Substitutions in a nanobody designed against a Chitinophagaceae CAP domain-containing protein

Target sequence: MKSFLLFFPLFLFIFPHTTVPNLNAEEPEPKPVNKKQLLQLVNQVRQKGCQCGDTYYPATTPLAWNAQLEQAALVHSNDMYANNYFSHASKDGSKAGKRIDRTGYSWKTYGENIAFGYRTEAEVVKGWVRSPGHCKNIMSKSFKEMGVARVGEYWTQVFATK

Starting nanobody (VHH) sequence: QVQLVESGGGSAQPGGSLRLSCAVSGSGYEIALAGWFRQAPGKQRELVARIASTGGYTNYADSVKGRFTISRDNGWNTVYLQSNSLKPEDSAVYYCNVAASPRGDPEPHQYWGQGTQVTVSS

Backbone model:
């Protein structure tokens, strides 16, 4: 009785793909961030207040983590990594608001921070806090939720509120 | 607002060295990363090396690993590319690139120099 079998993995033989392996990591390298640590670091800054350049931002409410905002961040970090650019605008021209829309999150307001080359969650948050424009996003009382993702050396932090 | 001026290009023999410099001027910006790109005739511009503004991270194209070194001075006034063991295929126009945000604005802008020619004899 042979009707099986199956052992065929089924190699459909993808060759039409013409993709070639790239030993230099042409593929994205998703690296899960430490969500608990990121929330703690960001919310410590928000709860104490922060001097962002020449402007003091008083203490505000803590952010909650949101998986849809994390997904928007992941898509953008992956796009920057795969295409070797550093910008809030994606290769297809979309900005963070449209990336958030694509996750199904209905935002009233949003913000985005990006960074390159930091090795740890503590380092990237410290770097954003030292930068007045990024610090302003972190301290904005308009946001209630955030998500962060890293691919390679690219970091994206997305803020929003419904 | 940010201006980049490359120097140090020129001709070299195979196996020789050149040190490229990129003078960075302007105020009111925060650098996120800097790099060197190159473009040979008929080819697309390609990354050669990049350096993050903090953390010491560097990245190199495979074709130059072990031969080229990117660095910068402490004030980010100059970004360097030390190009050793040069080969004819390293011949190209080399461009300095900086990604920097105006102070108070998290949007990074890309700034490019006008380029400096490197020619390695075949």

The site comprised target loop residues N84 to H88, strand residues E112 to F116 with the following loop to R119, a helical patch around G133 and H134, and E153 and Y154. Initially, the binder's CDR1 lay against target F86, F116 and S131, CDR2 against F116 to Y118, E153 and Y154, and CDR3 against F86, H88, I114, G133 and H134. Both chains are numbered sequentially, without an antibody numbering scheme.

All structures and effects on binding were computed, and none was measured. Each trial made substitutions in the template, the best binder so far, and was compared with it.

In trial 1, Y57K + Q110E made predicted binding weaker. In CDR2, Y57 had rested against target F116, G117 and E153 and hydrogen-bonded to E153. Lysine formed a salt bridge with E153, but gave up F116 and G117 and brought a positive charge near target R119, which may have outweighed that gain. In CDR3, E110 kept the glutamine's hydrogen bond to the target F86 backbone. The template was unchanged.

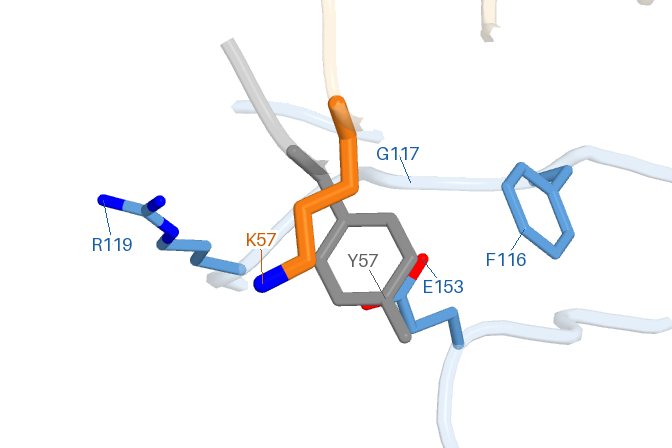
Y57K with target F116, G117, R119 and E153; in the close-ups, old side chains are gray, new ones orange and target residues blue. In every panel, a dashed line is a polar contact in that particular model; the text counts only contacts that most of the models share.

Trial 2, G55N + D105S, raised predicted affinity. G55 in CDR2 had only grazed target R119, whereas asparagine hydrogen-bonded to the target G117 backbone. CDR3 position 105 stayed in marginal contact with target G133. The new bond was a plausible source of the gain, although removal of the aspartate's charge could also have contributed. This variant became the template.

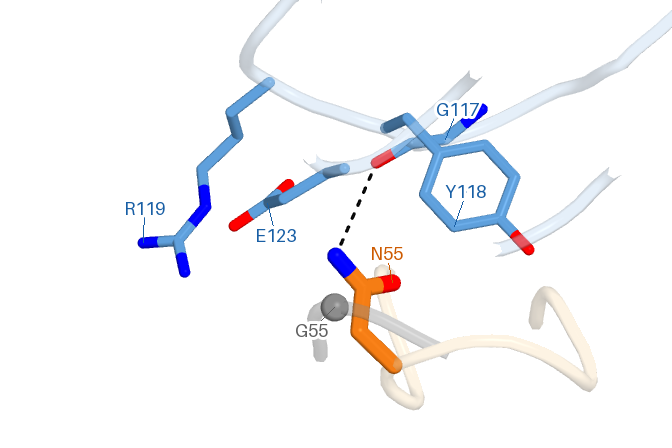
G55N with target G117, Y118, R119 and E123.

A32V + P106N + Q110E, in trial 3, was predicted to boost binding. V32 in CDR1 offered target F86 a larger nonpolar side chain. N106 in CDR3 preserved the proline's backbone hydrogen bond to target H88 and its contacts with G133 and H134, adding a bond to the E112 backbone. Binder E110 kept its bond and now touched target Y85. Binder F37 and A99 gained contacts with target N84 and F86, respectively, while E107 lost target H88 and P108 lost I114. The substitutions could not be credited separately, and all were carried forward.

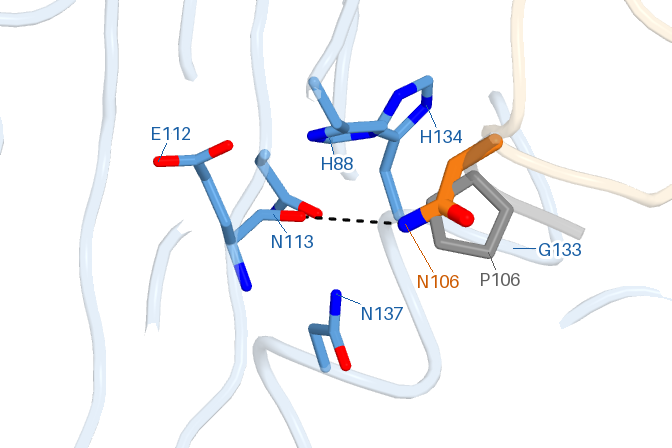
P106N with target H88, E112, N113, G133, H134 and N137.

With R50D + N106L in trial 4, predicted affinity fell sharply, and the binder could not be placed reliably. In this template, CDR2 residue R50 hydrogen-bonded to target Y154 and the N84 backbone. Aspartate, shorter and oppositely charged, probably could not do the same, and leucine lacked the amide of N106. The template was retained.

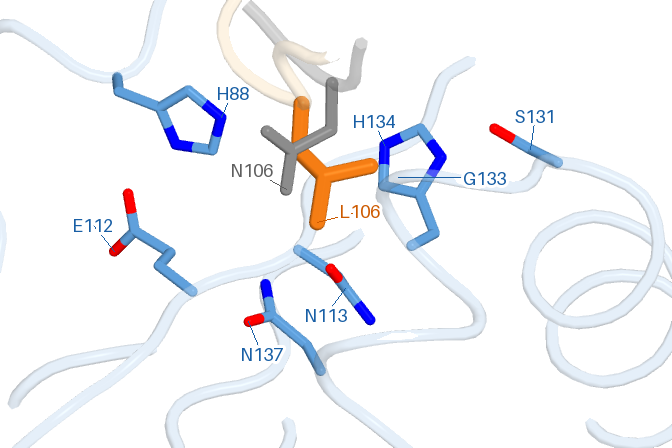
N106L, laid onto the earlier design's pose, with target H88, E112, N113, S131, G133, H134 and N137.

Trial 5 combined V32Y + Y57K + N106S, and predicted binding was much weaker. Binder Y32 still touched target F86. K57 again lost target F116 and G117 and lay near R119, this time without a salt bridge to E153. Binder S106 kept its backbone bond to target H88 but not the bond to E112. These losses may have added up, and the variant was dropped.

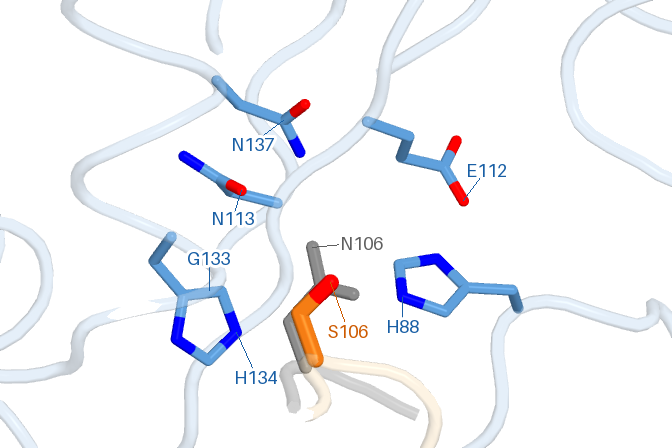
N106S with target H88, E112, N113, G133, H134 and N137.

In trial 6, L33F + T54I made predicted binding stronger. F33 in CDR1 contacted target F86 and F116, as leucine had, but with an aromatic ring. I54 in CDR2 extended the threonine's contact with target Y118 to G117. Fuller nonpolar packing on this aromatic surface was a likely explanation. The pose shifted: binder P108 regained target I114, N106 lost its bond to target E112, and Y57 exchanged its bond to target E153 for contact with R119. This became the template.

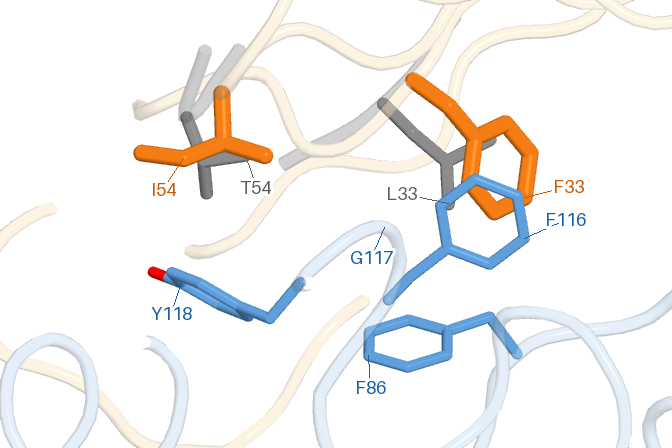
L33F + T54I with target F86, F116, G117 and Y118.

R50H + G104L + N106Q, in trial 7, was predicted to be very harmful. Binder H50 stayed against target F116 but hydrogen-bonded to E153 instead of Y154. In CDR3, G104 had formed a backbone-to-backbone hydrogen bond with target G133, whereas leucine made no lasting contact. In the shifted pose, Q106 lost target H88 and H134, and P108 lost I114, suggesting that CDR3 had loosened. The template stood.

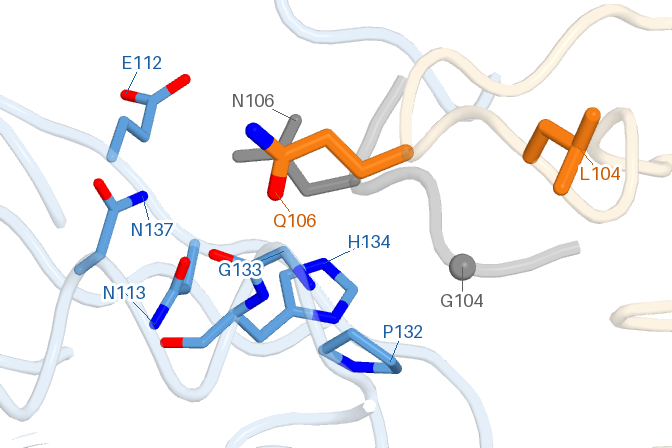
N106Q + G104L with target E112, N113, P132, G133, H134 and N137.

Trial 8, P108L + E110I, was predicted to diminish binding greatly, and no dependable arrangement of the complex emerged. P108 had sat against target F86 and I114, and its ring may have held CDR3 in shape. Isoleucine at 110 offered no polar side chain for the bond to the target F86 backbone. Neither was kept.

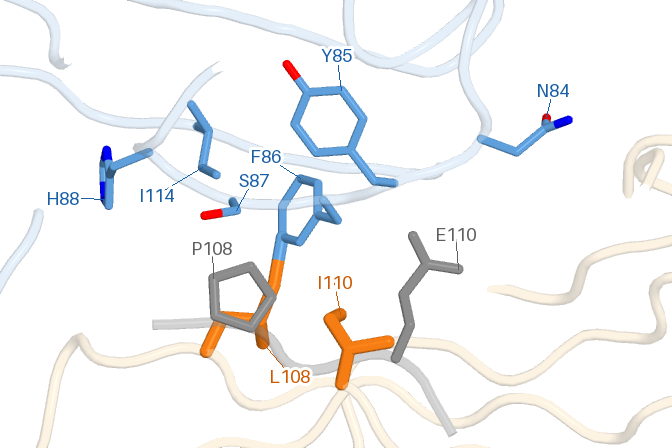
P108L + E110I with target N84, Y85, F86, S87, H88 and I114.

Predicted affinity fell with I54A + N106P in trial 9. The smaller A54 touched target Y118 but no longer G117, while P106 preserved the asparagine's contacts. The pose moved and binder G104 lost its bond to target G133, so the cost may have spread beyond the substituted positions. The template was unchanged.

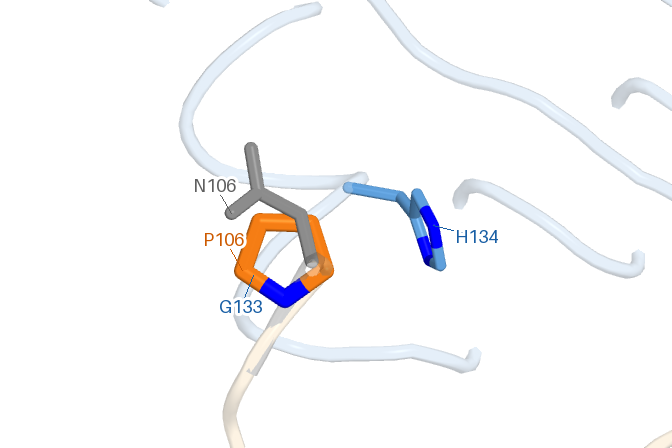
N106P with target G133 and H134, the old binder laid onto the new pose.

In trial 10, Y57F + G104S was predicted to be harmful. Binder F57 still lay against target R119 but, lacking the hydroxyl, lost the tyrosine's hydrogen bond to it. As the pose shifted, S104 only brushed target G133, without the glycine's backbone bond. Either loss could have accounted for the result, and the variant was set aside.

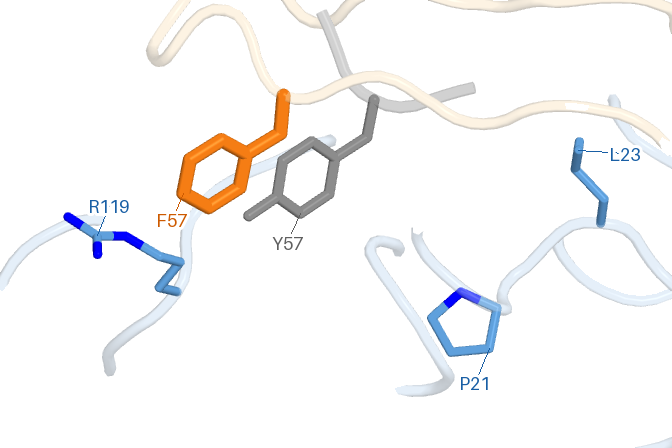
Y57F with target P21, L23 and R119.

Trial 11 introduced Y57E + A99K + N106A, and predicted binding was far weaker. The binder's placement was too uncertain to assign contacts. The substitutions removed the ring beside target R119, put a long charged side chain where A99 in CDR3 had touched target F86, and shortened the side chain facing target G133 and H134. Any attraction between E57 and R119 apparently did not compensate. The template was retained.

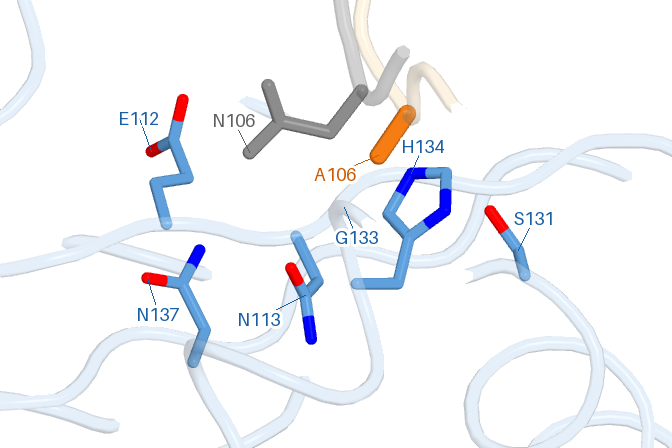
N106A, laid onto the earlier design's pose, with target E112, N113, S131, G133, H134 and N137.

R50L + P108W, in trial 12, lowered predicted affinity steeply and left the binding mode unresolved. Leucine could not reproduce the hydrogen bond from binder R50 to target Y154, and tryptophan may have been too bulky for the proline's place against target F86 and I114. Both were discarded.

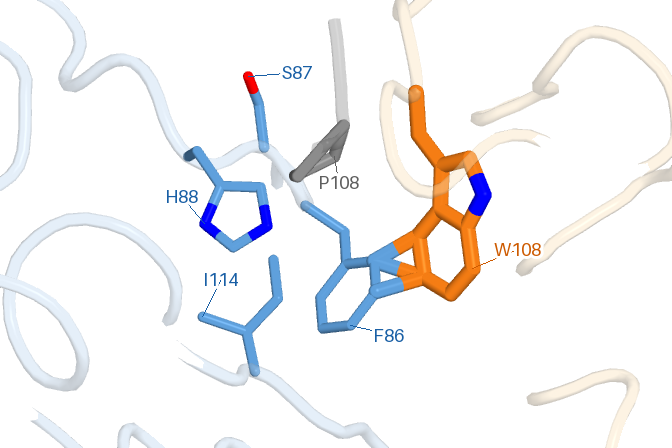
P108W with target F86, S87, H88 and I114.

In trial 13, V32A + I54P was predicted to diminish binding. Binder A32 still touched target F86, but P54 kept only Y118. In the altered pose, binder F37 reached target V20 and N106 bonded to the E112 backbone, while framework residue L47 lost target N84 and G104 lost its bond to G133. Smaller side chains may have filled the interface less well. The template stood.

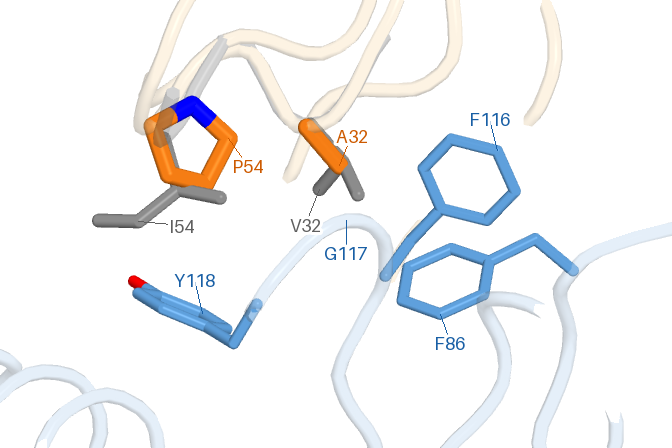
I54P + V32A with target F86, F116, G117 and Y118, the old binder laid onto the new pose.

Predicted binding was much weaker for Y57E + E110K in trial 14, and the model found no trustworthy placement. The pair removed the tyrosine that bonded to target R119 and reversed the charge beside target Y85 and F86. Their separate effects could not be judged, and neither was adopted.

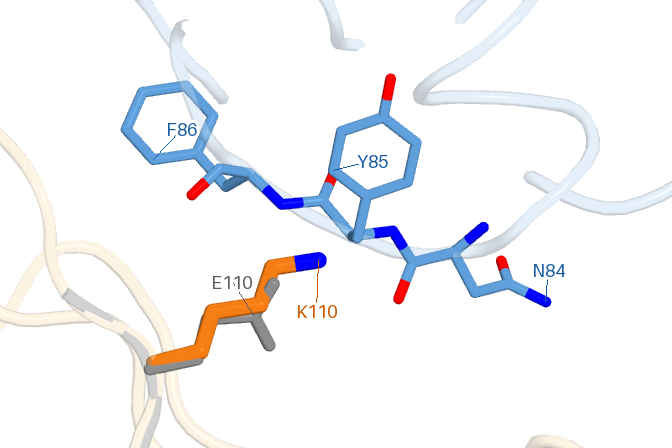
E110K, laid onto the earlier design's pose, with target N84, Y85 and F86.

Trial 15, A52S + I54N + N55D, was predicted to be strongly harmful. In CDR2, A52 had lain against target F116, which serine only skimmed. N54 touched target Y118 and bonded to the G117 backbone, but D55 lost that same bond and sat near the like-charged target E123. The pose shifted, with the same changes at binder L47, G104 and N106 as in trial 13. Charge repulsion and poorer nonpolar packing were plausible causes. The template was unchanged.

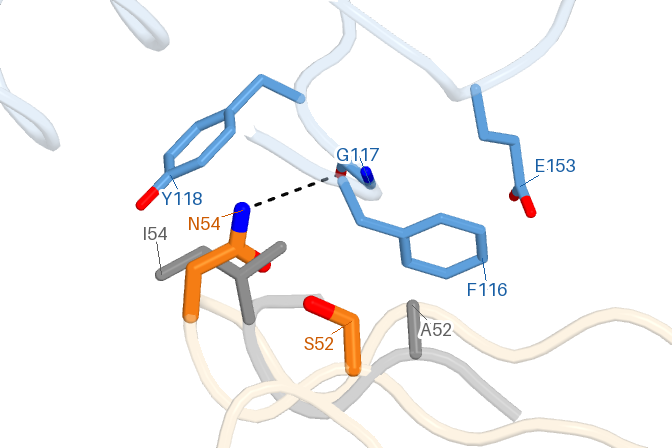
I54N + A52S with target F116, G117, Y118 and E153.

With F33W + G104K + S105L in trial 16, predicted affinity dropped markedly. Binder W33 added target Y85 and Y154 to the phenylalanine's contacts, and N106 gained bonds to target H88, E112 and N113. However, the pose moved, K104 lost the backbone bond to target G133, L105 remained peripheral, and I54 lost target G117. The added contacts evidently did not ensure a better fit, and the variant was dropped.

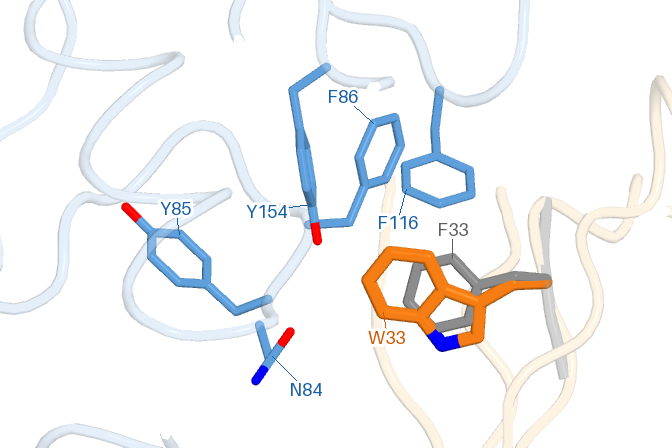
F33W with target N84, Y85, F86, F116 and Y154, the old binder laid onto the new pose.

In trial 17, F33G + I54V + N106P made predicted binding far weaker. Glycine at 33 abandoned target F86 and F116, V54 reached Y118 but not G117, and P106 kept the existing contacts. The pose shifted and binder G104 again lost its bond. Since the similar trial 9 had been less costly, removal of the F33 ring probably accounted for much of the difference. The template was retained.

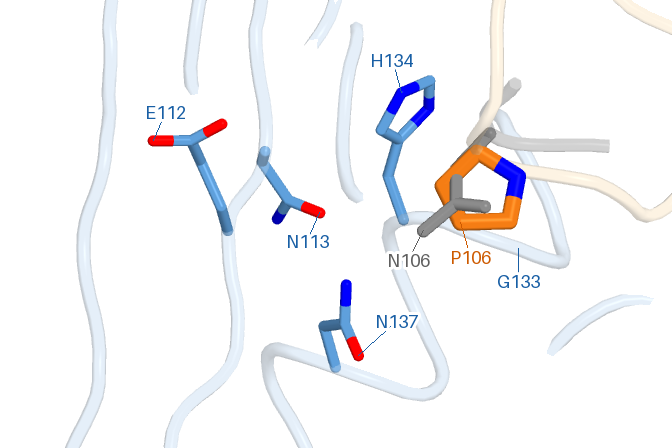
N106P with target E112, N113, G133, H134 and N137.

F33L + I54W + N55Y, in trial 18, was predicted to diminish binding substantially. Binder L33 kept target F86 and F116, but W54 lost G117. Y55 traded the bond to target G117 for one to E123 and also touched Y118. As the pose changed, binder Y57 moved from target R119 to F116 and G117, A52 lost F116, and G104 lost its bond to G133, although N106 gained one to N113. The bulky pair may have displaced CDR2. The variant was not kept.

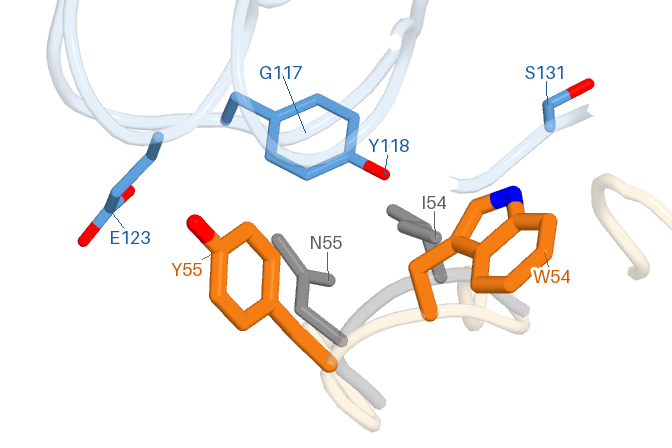
I54W + N55Y with target G117, Y118, E123 and S131, the old binder laid onto the new pose.

The best design overall was that of trial 6, carrying A32V + L33F + T54I + G55N + D105S + P106N + Q110E. Its interface was modelled with confidence, and its predicted binding was much stronger than that of the starting nanobody.

Final sequence: QVQLVESGGGSAQPGGSLRLSCAVSGSGYEIVFAGWFRQAPGKQRELVARIASINGYTNYADSVKGRFTISRDNGWNTVYLQSNSLKPEDSAVYYCNVAASPRGSNEPHEYWGQGTQVTVSS

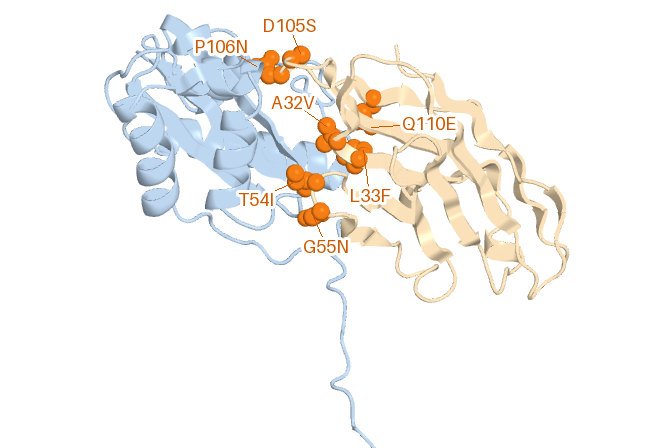
The final complex, with the target pale blue, the binder pale orange and side chains differing from the start as orange spheres.

The predictions favored nonpolar coverage of target F86 and F116, with binder F33 contacting both, V32, A99 and P108 against F86, and the small A52 against F116. At target G117 and Y118, they favored isoleucine at binder position 54 and a neutral amide at 55. Around this surface, binder R50 hydrogen-bonded to target Y154, Y57 to R119, and E110 to the F86 backbone. Glycine at 104 allowed a backbone bond to target G133, while N106 lay against G133 and H134 and bonded to H88 through its own backbone.

Because substitutions were always combined, these preferences remained inferences. The predictions argued against lysine near target R119, aspartate near target E123, stripping the side chain from binder position 33, and smaller or much bulkier residues at 54. Every variant that replaced binder R50, Y57, G104 or P108 had weaker predicted binding, and new contacts were not favored when they came at the expense of this arrangement.